Engineer: What surface does this minibinder cover on its target, large ribosomal subunit protein uL11m from leotiomyceta?

The target sequence is MSKGRAAGGVDQIVKLIVGAGQASPSPPVGPALGSKGVKSMDFCKEFNARTAHITTGTPMPCRVVVRPDRSFTFDVRTPHTSWLLLNAADAPVKKGSRKGASNPGHETVGSISLKHVYEIAKIKQTELRLSGLSLEGLCRSIIFQAKSIGINVVP

The 86-residue starting binder is GKEKKYFKKKEKEILKLFKKLLKKLDKNISEEEIDEILDEYEELIEEEMEDILKDKGKKGKKKARKFLESMKNLAEEMLEELDAED

A model of the two together, with the target as the first chain:
């Protein structure tokens, strides 16, 4: 039993956003995991396998848990709600990524329908940590998030 | 410096308002579910703040203050609307 290490040791969390099917040992993945003693190649191989069914390049948040013995597990989450919203609204691209409004509440960067909100809610509901939320509750929270980044929601 | 501390404090205020909103939108929401949504939202705020602050000096700082105030006002307005429904 690893006494001091296990008892006082804390798993380390590495938060990454990696394009589906595009994990590689190059930055930012390699340095982020290598600094924690993880073989980044092992992560990339498994990540790419798990995301093979997703549109290549879709930014997937990934939470890597690194144990004190340098073993790791990871959880691939759905794309951020903001990314899904900006994509659905076809928001303007700035410096390679879609950006929300600089003056929320007074500026609009796009519009989505309630059908879009519903589809995004269904995507987010597939996450285990969010699977207990009602579809109605998720939709309401997504509408709120849309307003906060300057996306108009129409019926 | 002092400005960085101010921005962080304002971001925390906004996140607290959003947490309150989430609890009103779904009475059965767990703290874990709240944390998941707020983590995404915090990243959104920080990314936009970083982009705004690339502008030079006090112009960027003025825009950053306006952005944070607009988000706070929007969250407060939505809370008022929900309270009126109840």

Analyst: Its three helices cover a target helix bearing R140, S141, F144, Q145, K147 and S148, a loop around P104, and a polar patch including T81 and K124. All structures and binding effects here are presumably sensible estimates from computation, not measurements. Each trial is compared with the reference, the best design so far.

Engineer: What does L21Y do, where the binder's first helix rests against target F144?

Analyst: Predicted affinity is much higher, and this becomes the reference. Y21 still lies against F144, while binder E32 loses its salt bridge to target R129. Pairing two aromatic rings plausibly improves the fit.

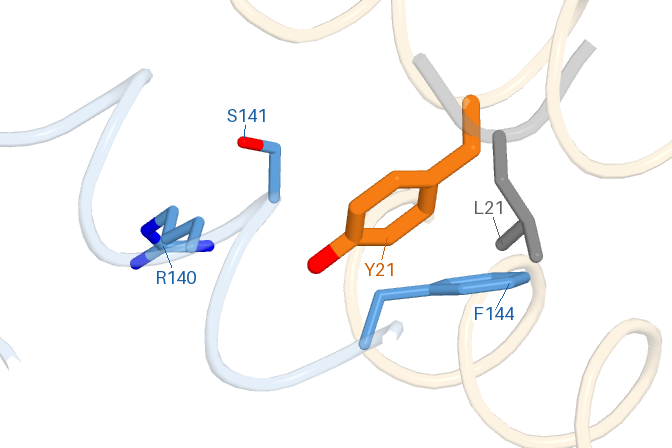
L21Y near target R140, S141 and F144, with the old side chain gray, the new one orange and target residues blue. These views use one predicted model apiece and draw its polar contacts as dashes; the description keeps to bonds found in a majority of the models.

Engineer: And L74I, in the third helix? That leucine touches target P104 and G105.

Analyst: It raises predicted affinity and is carried forward. I74 keeps both contacts and adds target K147, so its different branching may fit better between loop and helix.

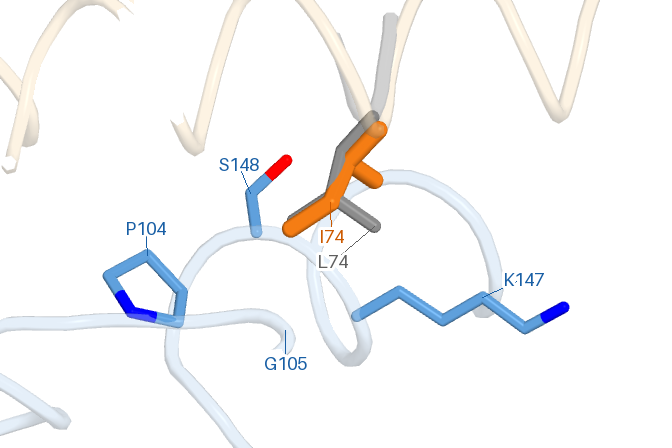
L74I beside target P104, G105, K147 and S148.

Engineer: What about E3G, early in the first helix, where glutamate has no stable target partner?

Analyst: Predicted affinity is about the same, so the reference stays. Glycine has no partner either, and a salt bridge appearing between binder D51 and target K95 brings no evident benefit.

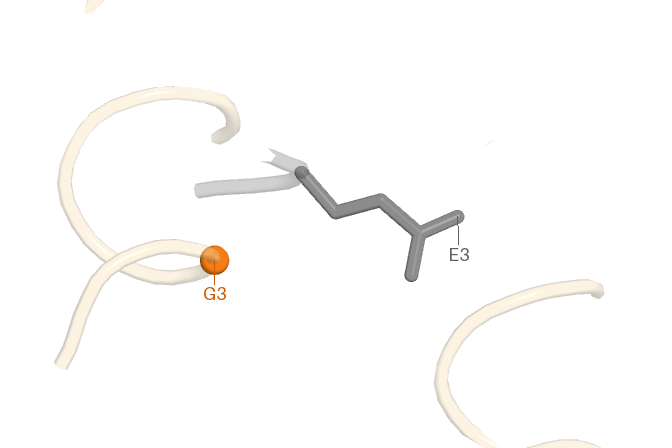
E3G, with no target residue close enough to draw.

Engineer: Binder L22, in the same helix, only grazes target S141. How does L22Y fare?

Analyst: Predicted affinity is far lower. Y22 hydrogen-bonds to S141 and presses against it and target F144, but binder Y41 loses its hold on target S148, and binder F18 loses target Q145. The larger ring probably displaces its neighbours.

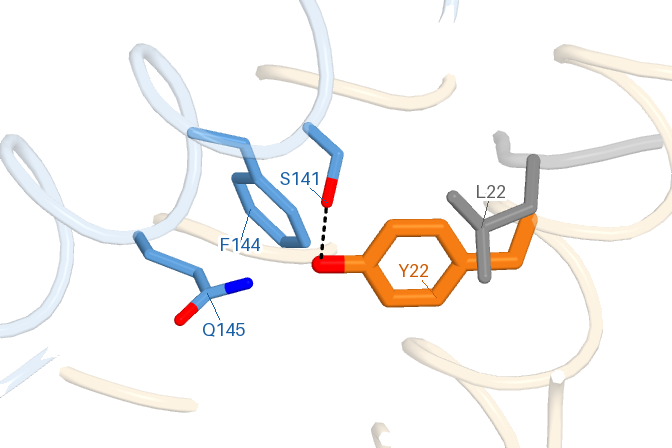
L22Y near target S141, F144 and Q145.

Engineer: Binder Y21 and the third helix's A75 both touch target F144. What happens with Y21W/A75F?

Analyst: The pair lowers predicted affinity sharply. No reliable bound arrangement emerges, so there are no new contacts to read. Extra bulk may crowd F144, though neither substitution can be blamed alone.

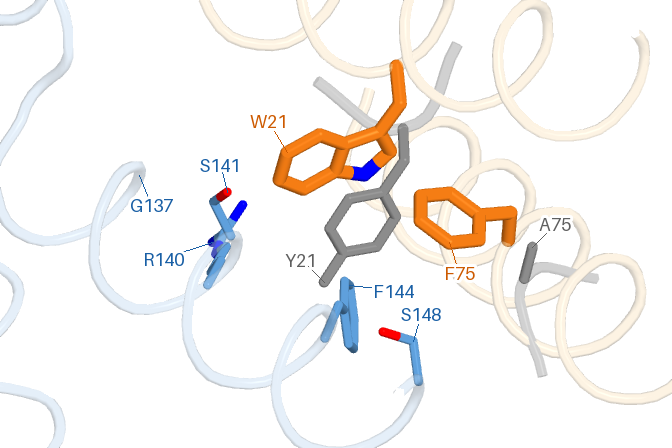
Y21W/A75F with target G137, R140, S141, F144 and S148.

Engineer: In the second helix, E36 forms salt bridges with target R77 and R129, near the like-charged target E127. What of E36D?

Analyst: There is little change in predicted affinity, and it is not kept. D36 pairs with R129 alone and sits clear of E127, so a lost attraction and a relieved repulsion may cancel.

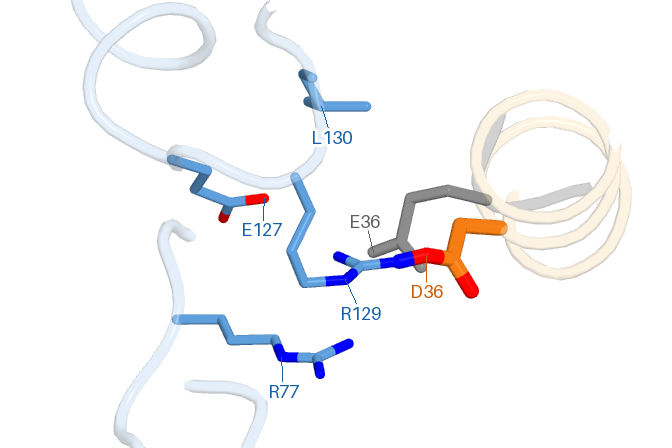
E36D among target R77, E127, R129 and L130.

Engineer: And I29F, in the binder loop that leans on target L133?

Analyst: Predicted affinity holds roughly level, leaving the reference in place. F29 touches target L133 and G137, so this site seems to accept a ring without rewarding it.

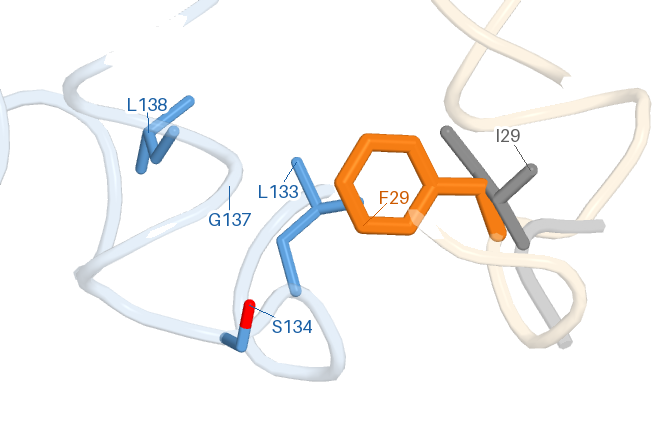
I29F beside target L133, S134, G137 and L138.

Engineer: Y41, in the binder's second helix, lies against target F144, Q145 and S148 and hydrogen-bonds to S148. What does Y41I do?

Analyst: It gives much lower predicted affinity, and the binder can no longer be placed with confidence. Isoleucine lacks both the ring's reach and the hydroxyl, which suggests that tyrosine anchors this face.

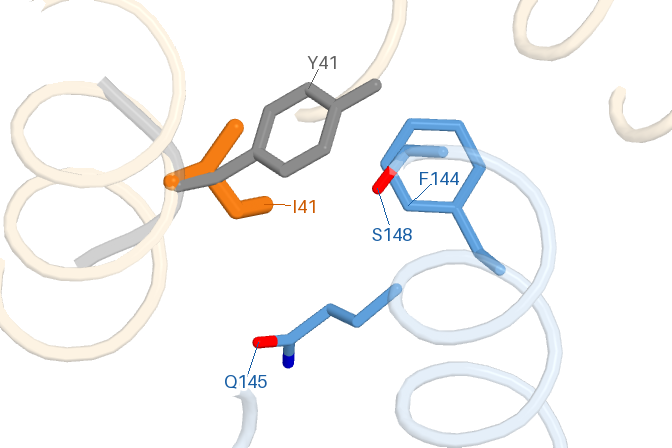
Y41I facing target F144, Q145 and S148.

Engineer: Binder I74 meets target P104, G105 and K147. How about I74N?

Analyst: Predicted affinity is lower. N74 makes a hydrogen bond to the K147 backbone but gives up the packing, and one polar bond apparently cannot replace that hydrophobic fit.

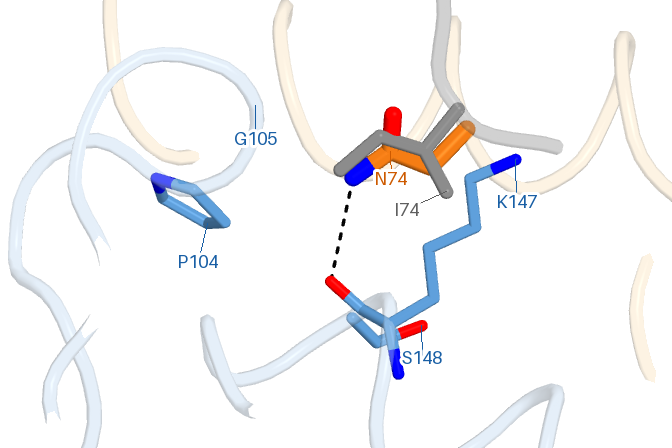
I74N with target P104, G105, K147 and S148.

Engineer: What about E40S in the second helix? The glutamate touches target H80, hydrogen-bonds to the side chain and backbone of target T81, and pairs with target K124.

Analyst: That lowers predicted affinity. S40 merely brushes target H80, T81 and Q145. Short and uncharged, serine presumably cannot sustain the network.

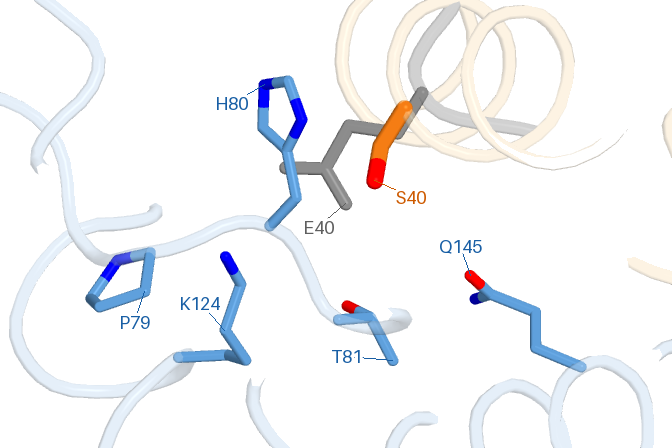
E40S near target H80, T81, K124 and Q145.

Engineer: In the binder's third helix, A75 touches target F144 and L82 skims target R140. What comes of A75W/L82Y?

Analyst: Predicted affinity drops steeply, with no dependable model of the complex. Both trials that enlarge A75 end this way, suggesting limited room there, but each includes another substitution, so the cause is not isolated.

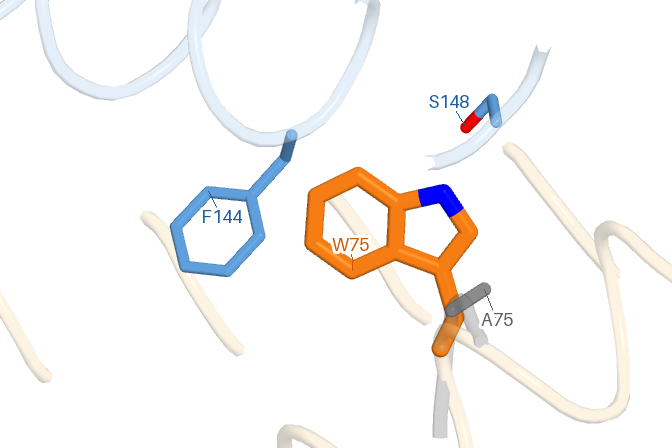
A75W beside target F144 and S148.

Engineer: F18, in the binder's first helix, contacts target F144 and Q145. What does F18E give?

Analyst: Lower predicted affinity. E18 still reaches F144 but loses Q145, and a charged side chain is probably a poor replacement for a broad nonpolar ring.

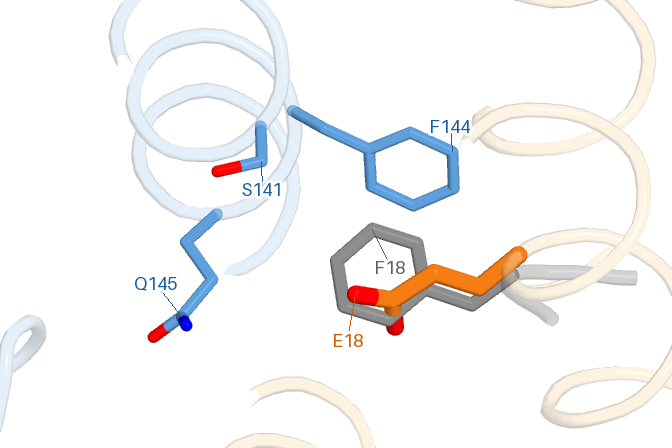
F18E near target S141, F144 and Q145.

Engineer: And E32D, in the second helix? In the reference, E32 has no lasting target contact.

Analyst: Predicted affinity hardly moves, so E32 stays. D32 only grazes target R129, consistent with a peripheral position that contributes little.

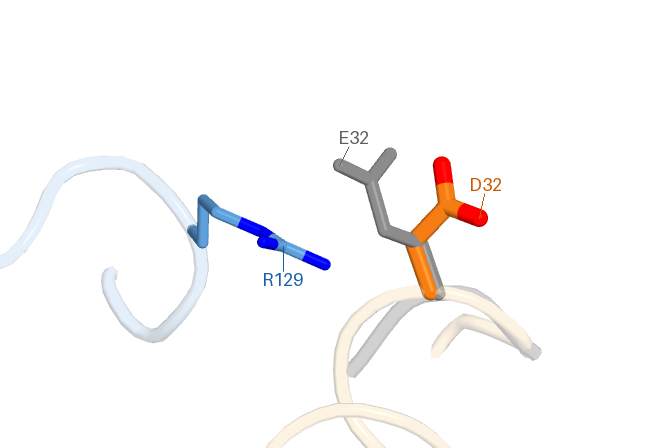
E32D beside target R129.

Engineer: Binder F67, in the third helix, sits against target P104. How does F67W compare?

Analyst: The two are about equal in predicted affinity, and the reference stands. W67 also covers P104, and the bridge from binder D51 to target K95 appears again. Either ring seems an adequate partner for proline.

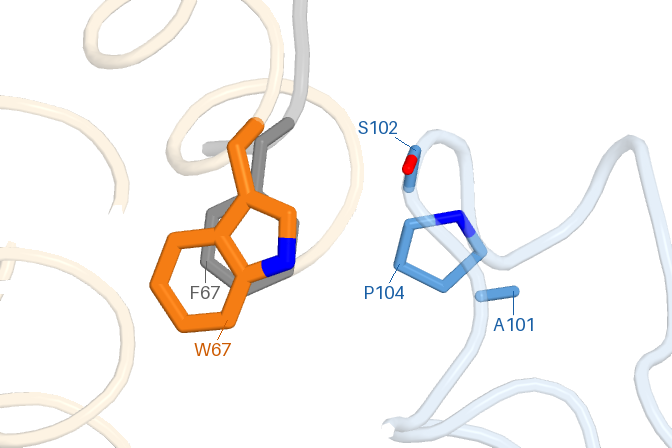
F67W with target A101, S102 and P104.

Engineer: Returning to binder F18, against target F144 and Q145, what about F18L?

Analyst: Predicted affinity comes out lower. L18 retains F144 and loses Q145, although binder E48 gains a hydrogen bond to target S102. Since leucine and glutamate lose the same contact, the ring's size and shape probably matter beyond hydrophobicity.

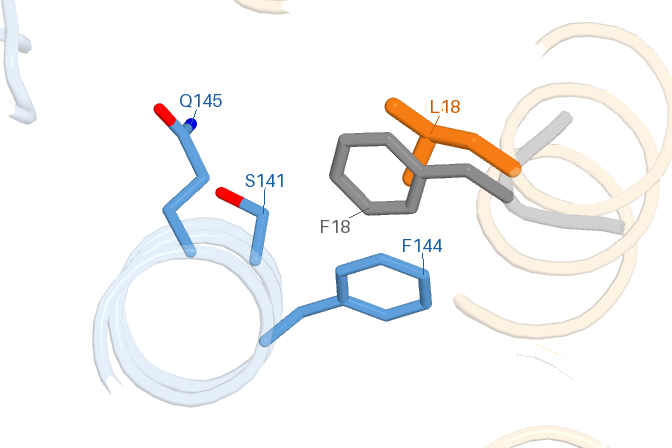
F18L near target S141, F144 and Q145.

Engineer: In the binder's second helix, L44 touches target S82 and I149, while E48 just reaches target G100, A101 and S102. What does L44Y/E48R do?

Analyst: Predicted affinity is higher, and both substitutions join the reference. Y44 keeps leucine's partners, and R48 hydrogen-bonds to S102 and the G100 backbone. Binder F67, M71 and I74 also gain contacts with target S102, P104 and S148, respectively. Arginine's long reach may help seat the target loop, but its share cannot be separated from tyrosine's.

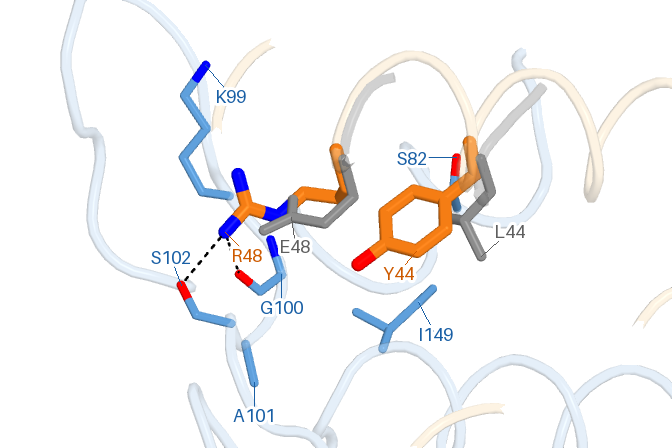
L44Y/E48R with target S82, K99, G100, A101, S102 and I149.

Engineer: Which design ranks best overall?

Analyst: The one carrying L21Y/L44Y/E48R/L74I, with a confidently modelled interface and far higher predicted affinity than the start.

Its sequence is GKEKKYFKKKEKEILKLFKKYLKKLDKNISEEEIDEILDEYEEYIEERMEDILKDKGKKGKKKARKFLESMKNIAEEMLEELDAED

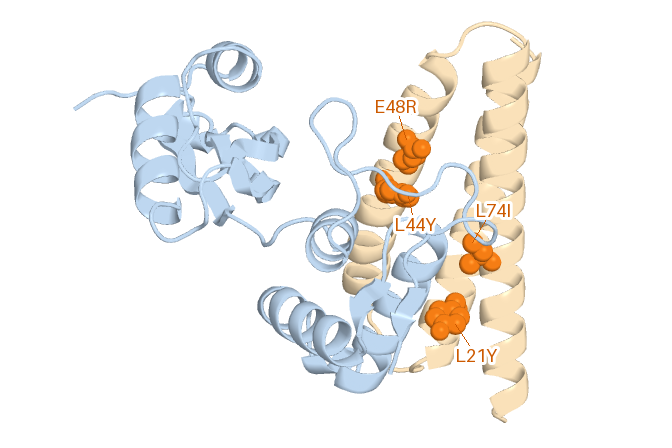
The whole final complex, with the target pale blue, the binder pale orange and side chains that differ from the start as orange spheres.

Engineer: So what does this target want from a binder?

Analyst: The predictions favor aromatic rings around target F144, supplied by binder F18, Y21 and Y41, with Y41 also hydrogen-bonding to target S148. Against the target's P104 loop, they favor isoleucine at binder position 74 and accept phenylalanine or tryptophan at 67. They prefer glutamate at 40 to engage target T81 and K124, and tyrosine at 44 together with arginine at 48.

The substitutions tried at binder positions 3, 29, 32 and 36 matter little. The predictions argue against removing the rings at 18 or 41, making 74 polar or trimming 40 to serine. They also disfavor crowding target F144 with tyrosine at binder position 22, and possibly with a large residue at 75. A new hydrogen bond seems a poor trade here when it costs existing packing.